Client: Which surface does this 92-residue minibinder cover on its target, an HxlR family transcriptional regulator from Pseudomonadota?

The target sequence is: MVPAKTENTNTKNAQGAFVHGRPYTKTPSGPLFTPCAPHSVLARLGDKWTILVISHLAVAPGHRLRFTVLKAGIEGITQRMLTLTLRNLERDGLLRRYQYPEVPARVEYELTDMGASMLPALEGFTLWIHENWRRIEGNRRDYDEAALEG

The starting binder is: NPEDEERQEIIEYILQAALFAARRGDEYGLEEAMKQLQKYTREVKKKDPDALKRLDKAEILKAAREVLRAVKKQGLNNEGAVRDFIDFIERN

Here is the predicted structure of the unmutated complex.
Amino acid sequence: MVPAKTENTNTKNAQGAFVHGRPYTKTPSGPLFTPCAPHSVLARLGDKWTILVISHLAVAPGHRLRFTVLKAGIEGITQRMLTLTLRNLERDGLLRRYQYPEVPARVEYELTDMGASMLPALEGFTLWIHENWRRIEGNRRDYDEAALEG
Amino acid sequence: NPEDEERQEIIEYILQAALFAARRGDEYGLEEAMKQLQKYTREVKKKDPDALKRLDKAEILKAAREVLRAVKKQGLNNEGAVRDFIDFIERN
């Protein structure tokens, strides 16, 4: 016999979402909720250095910056990490590399049309972060205080 | 010289990023941009004490004052940081 129904606050339902301690009953549309096949692309877009590089290029005139300007603008990034991030973005077709015959060598990176086409989606995500980051910090403090008491 | 041109470009870019943040009311992004800017310009002076004197200060100050105007218009709390940078450039 199936037990009498109780309110389920933490169990994932068939729709895969949970809101305010109650099952979210409506399935969002779009590829994200039809098993996400391109995991390697999704993992790359979740990388903070990727997001920061794209964001800095987006703000720049012509969506184009010199390597050294990018490195100076992104707090905490090492040359190795920036080089790797840029290589991966170039490999994915999201940006284009230009090298000039100068001493020392001048290298610039520019968002491709494909790279620029993702900016509205990134802006939506970063806007959510901007609107919620203070609340997130408050939640973290509450969690950390509760953990110290346990 | 090419090194001074690079320094000018970096400073102007970080100020442009700061202005973008200020116009959107992004206090956090503006604070981070101003920290980066202060860190960078102090490193430049440490490495070459005369480097800042060779830069186009008028252009840098024009950009920084544009940031200050945006901060005031938006009512952001970053005014002191922007003024400190302006003062630093004027004295160096």

Consultant: It covers a mostly helical surface. Binder helix 1 lies across the target's His56, Val59, Leu65, Val69 and Ala72, between target Arg66 and Glu123. The following loop and helix 2 reach target His130, Trp133, Arg134 and Glu75. All structures and outcomes here are computed predictions, not experimental measurements.

Client: Taking the best design so far as the parent sequence each time, does Gln36 to Thr weaken or strengthen the binder's grip?

Consultant: It strengthens the predicted grip, so Thr36 joins the parent sequence. On helix 2, glutamine hydrogen-bonds to the backbone of target Ala72 and leans on Glu75, whereas threonine rests against target Gly73. A compact side chain may fit better over a glycine, which allows close approach.

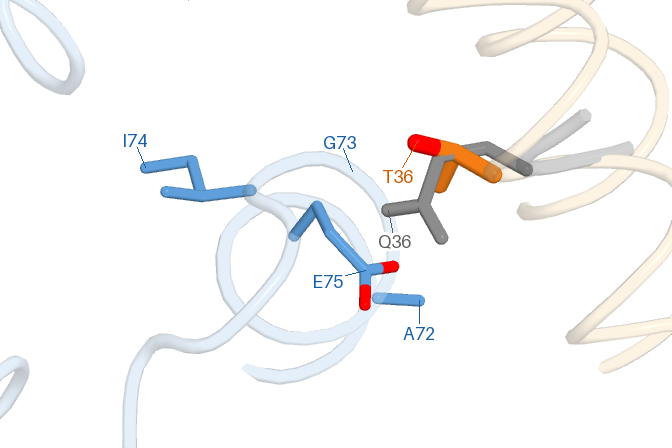
Gln36 to Thr near target Ala72, Gly73 and Glu75, with the old side chain gray, the new one orange and target residues blue. These views use one predicted model apiece and draw its polar contacts as dashes; the discussion ignores those that don't recur across predictions.

Client: Is the Arg24 to Tyr variant worth pursuing for binding?

Consultant: No, it is predicted to bind worse, so Arg24 stays. This helix 1 arginine forms a salt bridge with target Glu123, which neutral tyrosine cannot reproduce. That loss is a plausible cause, though the variant's placement is too uncertain to show new contacts.

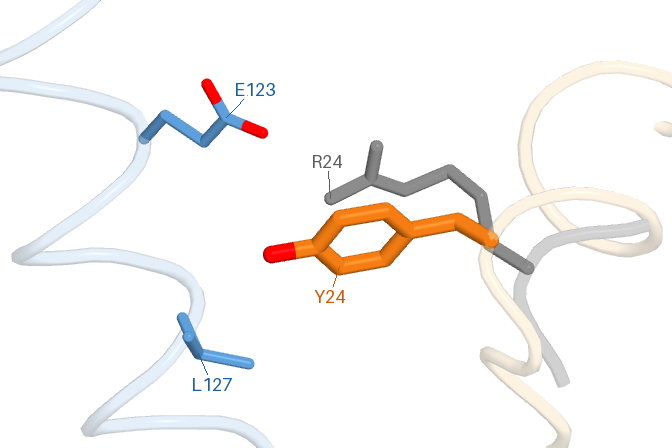
Arg24 to Tyr beside target Glu123 and Leu127.

Client: If Glu6 to Thr and Tyr28 to Glu go in together, is the complex more or less stable?

Consultant: Less stable, as modelled, and neither is kept. Binder Glu6 pairs with target Arg66 and hydrogen-bonds to Thr68, while binder Tyr28 lies against target Trp133 and Arg134. The variant has no reliable binding position. Losing either the charge pair or the aromatic surface could be responsible.

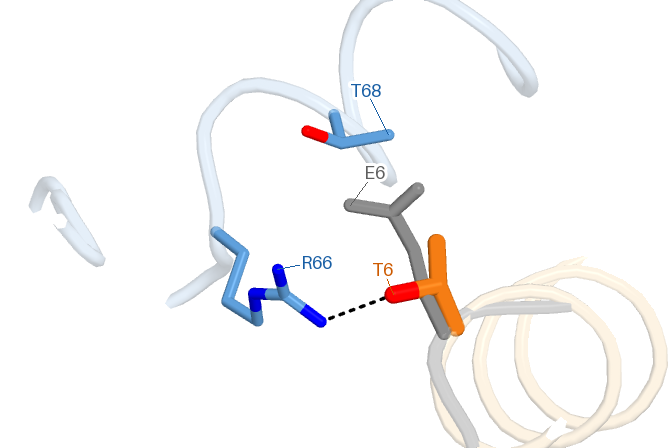
Glu6 to Thr beside target Arg66 and Thr68.

Client: Does Phe20 to Leu with Asp26 to Gln improve recognition of the target?

Consultant: No, predicted recognition worsens, and both are dropped. Binder Phe20 covers target Val59, and Asp26 in the binder's loop touches target His130. The new contacts are uncertain. Leucine offers less surface and glutamine is longer and uncharged, but their effects cannot be separated.

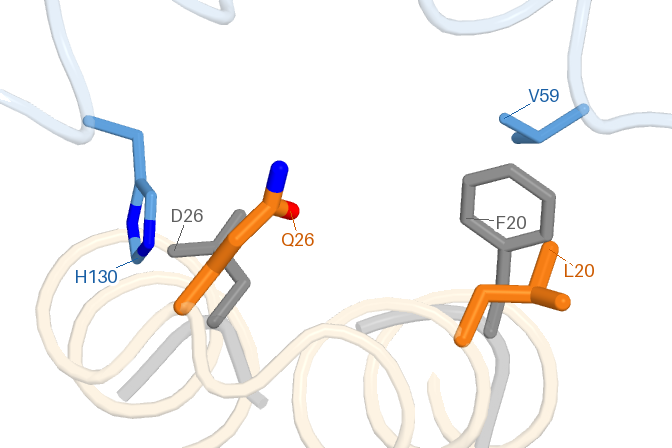
Phe20 to Leu and Asp26 to Gln, with target Val59 and His130.

Client: In which direction does Glu6 to Tyr with Glu9 to Ile shift affinity?

Consultant: Sharply downward in the prediction, so both glutamates stay. Each forms a salt bridge from helix 1 to target Arg66, and Glu9 also pairs with target Arg106 and touches Val69. The variant cannot be placed dependably, perhaps because this basic patch loses both acidic partners.

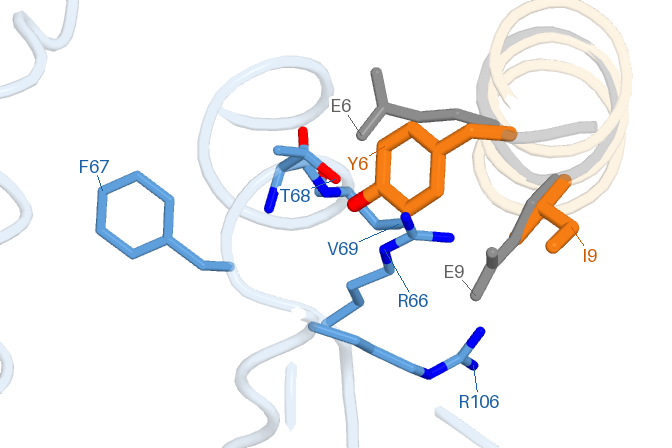
Glu6 to Tyr and Glu9 to Ile, laid onto the earlier design's pose, near target Arg66, Thr68, Val69 and Arg106.

Client: Does Pro2 to Met with Thr36 to Lys weaken or strengthen the grip?

Consultant: It weakens the modelled grip, and neither carries forward. Methionine reaches target Pro104, where proline has no lasting contact. Lysine keeps threonine's contact with target Gly73 and adds a hydrogen bond to its backbone, while binder Glu9 loses touch with target Val69. These mixed changes do not clearly explain the decline.

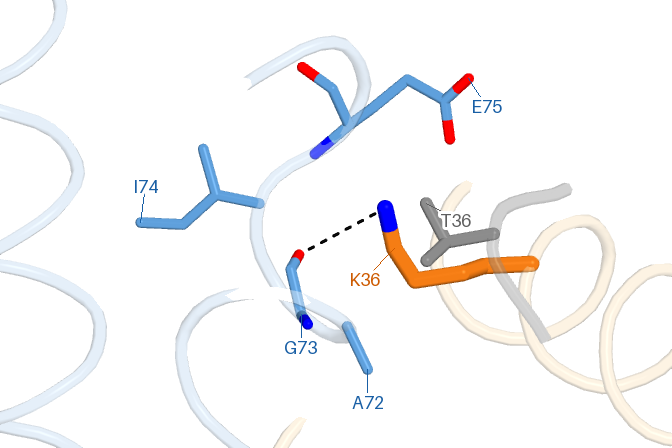
Thr36 to Lys beside target Ala72, Gly73 and Glu75.

Client: Is the Ile14 to Asn variant worth pursuing?

Consultant: No, predicted binding is far worse, so Ile14 stays. It only grazes target Ala72 and Gly73, yet the variant has no trustworthy placement. Such light contact explains little. Asparagine is polar and less suited to helices, so it may unsettle helix 1 itself.

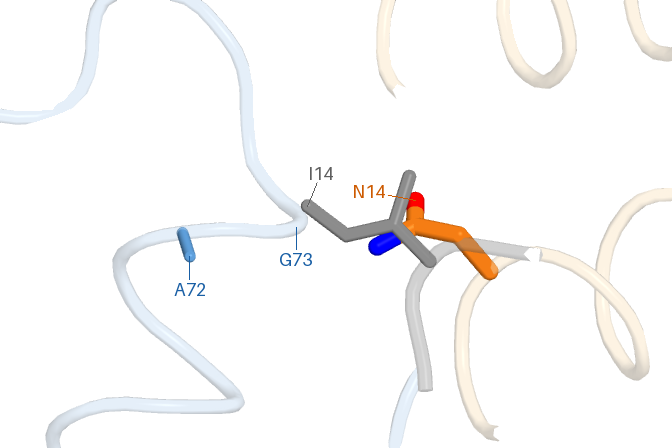
Ile14 to Asn near target Ala72 and Gly73.

Client: With Lys39 to Trp, is the complex more or less stable?

Consultant: Much less stable by prediction, so Lys39 remains. From helix 2 it forms a salt bridge with target Glu75. Tryptophan removes the charge and adds a bulky ring, and either might explain why the variant finds no convincing position.

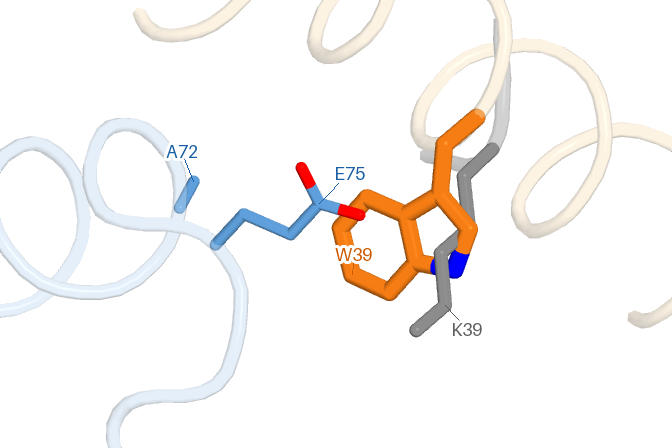
Lys39 to Trp near target Ala72 and Glu75.

Client: Does Ile10 to Met confer improved recognition?

Consultant: No, computed recognition worsens greatly, and Ile10 stays. On helix 1, isoleucine nestles against target Val69 and Ala72; with methionine the arrangement is unresolved. Both are hydrophobic, which suggests that the shorter, branched shape matters here.

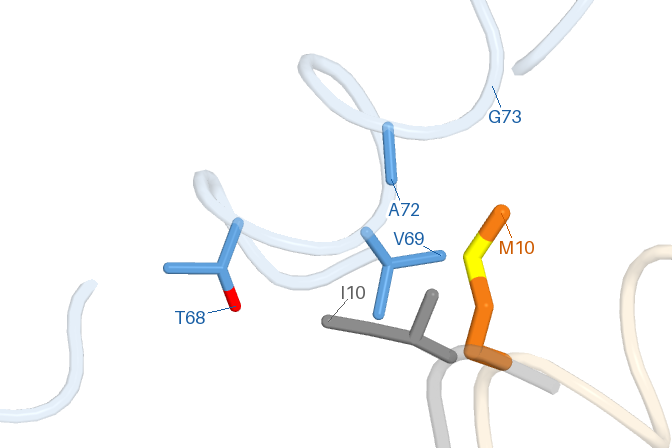
Ile10 to Met facing target Val69 and Ala72.

Client: Predict the direction in which Tyr13 to His shifts affinity.

Consultant: Upward; affinity is expected to rise, and His13 enters the parent sequence. Histidine keeps a hydrogen bond to target His56 and still sits against His56, Leu65 and Val69. It gives up tyrosine's bond to the His56 backbone and its contact with Val59. Elsewhere, binder Glu9 settles against target Arg66, and binder Gln16 leaves target Pro61. The smaller ring may let helix 1 seat more comfortably.

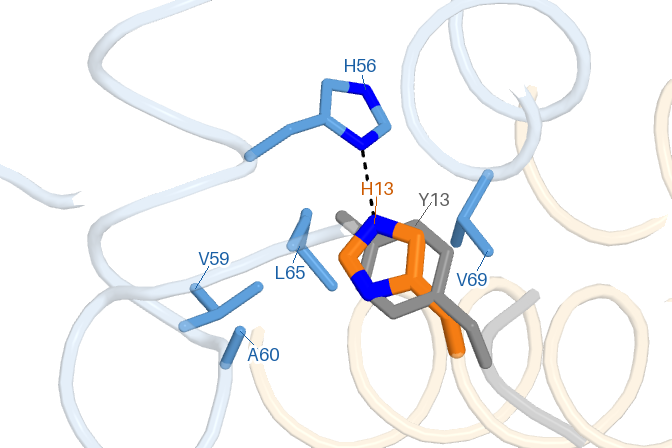
Tyr13 to His among target His56, Val59, Leu65 and Val69.

Client: With His13 in place, does Ile10 to Met weaken or strengthen the grip?

Consultant: It greatly weakens the predicted grip again and is discarded. Isoleucine's fit against target Val69 and Ala72 once more gives way to an uncertain arrangement. The apparent shape preference holds with either ring at binder position 13.

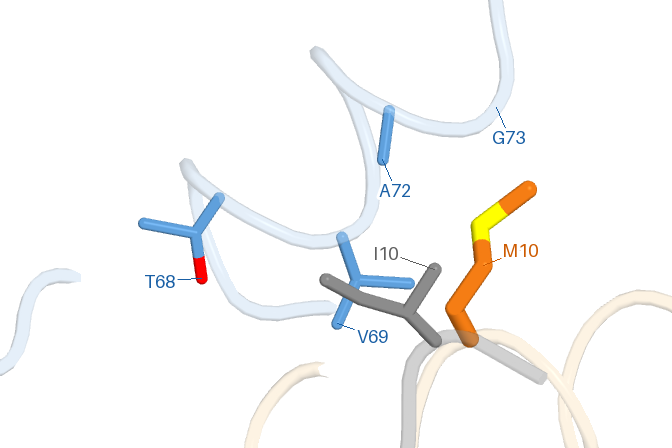
Ile10 to Met beside target Thr68, Val69, Ala72 and Gly73.

Client: Is the variant combining Gln16 to Phe and Lys39 to Glu worth pursuing?

Consultant: No, it is expected to bind worse, and neither is retained. Phenylalanine trades glutamine's hydrogen bond to the backbone of target Val59 for contact with Pro61. Glu39 replaces the salt bridge to target Glu75 with a like charge, and binder Glu32 now lies near that acid too. Binder Asp26 gains contact with target His130. Repulsion is a reasonable explanation, but phenylalanine may contribute.

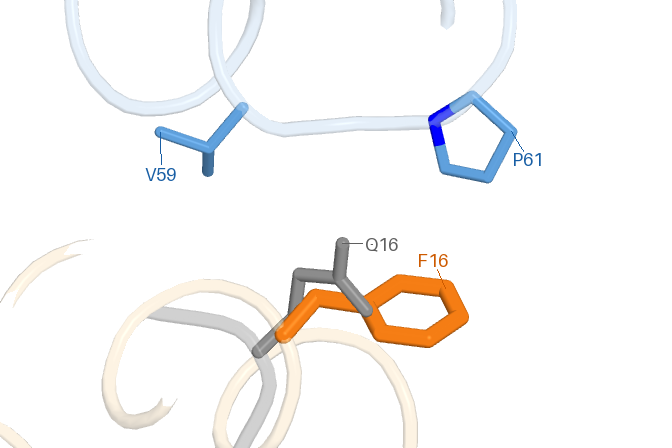
Gln16 to Phe beside target Val59 and Pro61.

Client: If Lys39 to Arg goes in, is the complex more or less stable?

Consultant: About equally stable, as computed, so the parent sequence keeps lysine. Arginine preserves the salt bridge with target Glu75 and also lies against that residue. Alongside the tryptophan and glutamate variants, this suggests that positive charge matters more than which side chain supplies it.

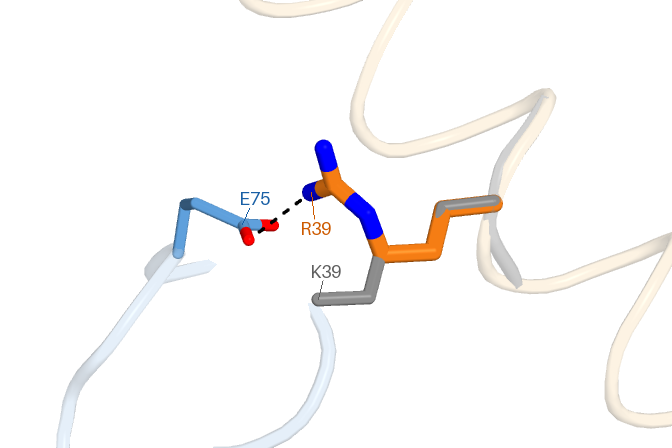
Lys39 to Arg beside target Glu75.

Client: Does His13 to Lys improve recognition?

Consultant: No, predicted recognition is far worse, and His13 stays. Its ring hydrogen-bonds to target His56 and fits against Leu65 and Val69, while lysine's contacts cannot be assigned. This partly hydrophobic site accommodates histidine or tyrosine, so a flexible, charged chain probably suits it poorly.

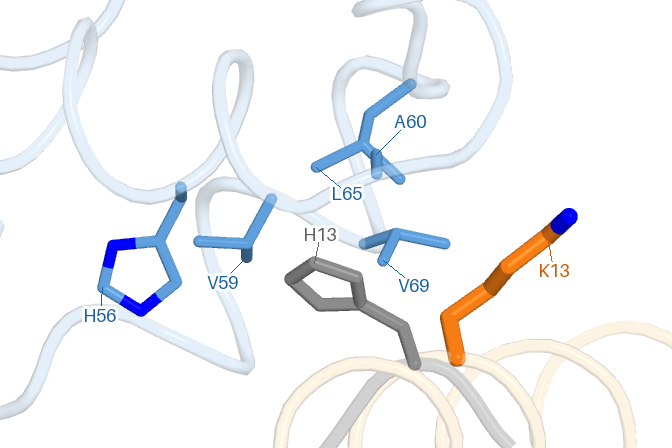
His13 to Lys among target His56, Leu65 and Val69.

Client: Which way does Ala17 to Met shift affinity?

Consultant: Strongly upward in the prediction, and Met17 joins the parent sequence. Alanine on helix 1 scarcely reaches target His56 and Val59, whereas methionine presses against both. Its longer nonpolar side chain likely fills space that alanine leaves empty.

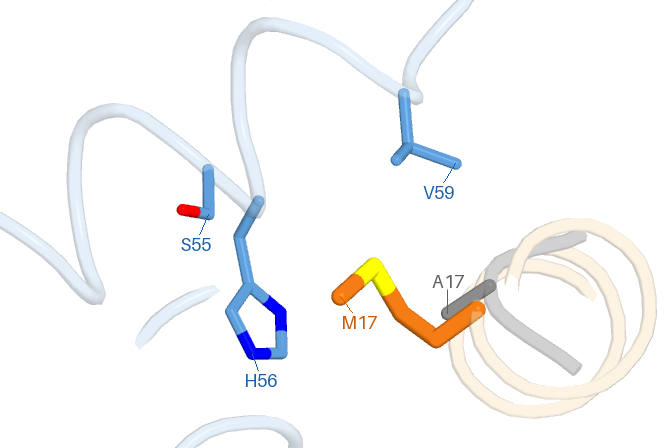
Ala17 to Met near target Ser55, His56 and Val59.

Client: Does Gln16 to Arg with Glu32 to Lys weaken or strengthen the grip?

Consultant: It strengthens the computed grip, and both carry forward. Gln16 by now only brushes target Val59, while arginine extends over Val59 and Pro61. On helix 2, Glu32 has no steady partner, but lysine forms a salt bridge with target Glu75. Binder Asp26 gains contact with target His130, and binder Glu9 loses its close packing against target Arg66 and Val69. Either substitution, or both, could supply the gain.

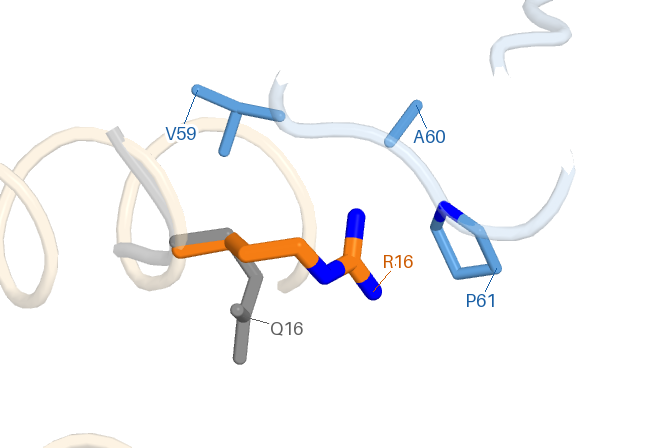
Gln16 to Arg beside target Val59, Ala60 and Pro61.

Client: Is the Arg16 to Tyr variant worth pursuing?

Consultant: No, modelled binding is far worse, so Arg16 stays. Tyrosine touches target Pro61 but loses Val59, although binder Asp26 gains a hydrogen bond to target His130. Like phenylalanine earlier, the rigid ring seems unable to span Val59 and Pro61, though that hardly explains so large a drop.

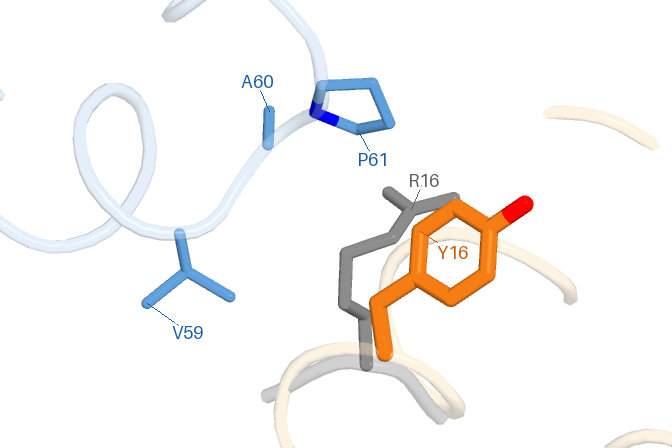
Arg16 to Tyr beside target Val59, Ala60 and Pro61.

Client: Which design is best overall?

Consultant: The one carrying Tyr13 to His, Gln16 to Arg, Ala17 to Met, Glu32 to Lys and Gln36 to Thr. It is predicted to bind far better than the starting design, with a confidently modelled interface.

Its sequence is: NPEDEERQEIIEHILRMALFAARRGDEYGLEKAMKTLQKYTREVKKKDPDALKRLDKAEILKAAREVLRAVKKQGLNNEGAVRDFIDFIERN

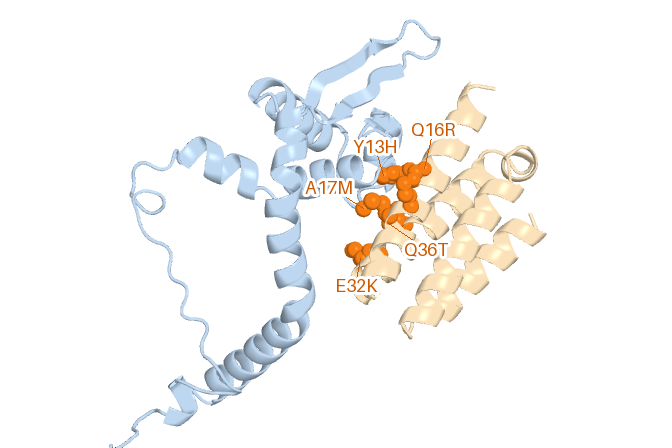
The final complex, with the target pale blue, the binder pale orange and side chains that differ from the start as orange spheres.

Client: What does this target want from a binder?

Consultant: The predictions favor a closely fitted helix 1: branched Ile10 against target Val69 and Ala72, a small hydrogen-bonding ring at position 13 beside target His56, and a long nonpolar side chain at 17 over target His56 and Val59. They also favor keeping Ile14, arginine over tyrosine at 16, and compact threonine at 36, although Thr36 has no steady contact in the final complex. Binder Phe20, Asp26 and Tyr28 extend the interface, but their individual value is unresolved.

Around that center, they favor complementary charges: acids at binder positions 6 and 9 for target Arg66, arginine at 24 for target Glu123, and positive charge on helix 2 for target Glu75. Binder Lys39 supplies that last salt bridge initially, and Lys32 does in the final design. They argue against removing those charge pairs, placing an acid near target Glu75, or giving the binder methionine at 10, lysine at 13 or asparagine at 14.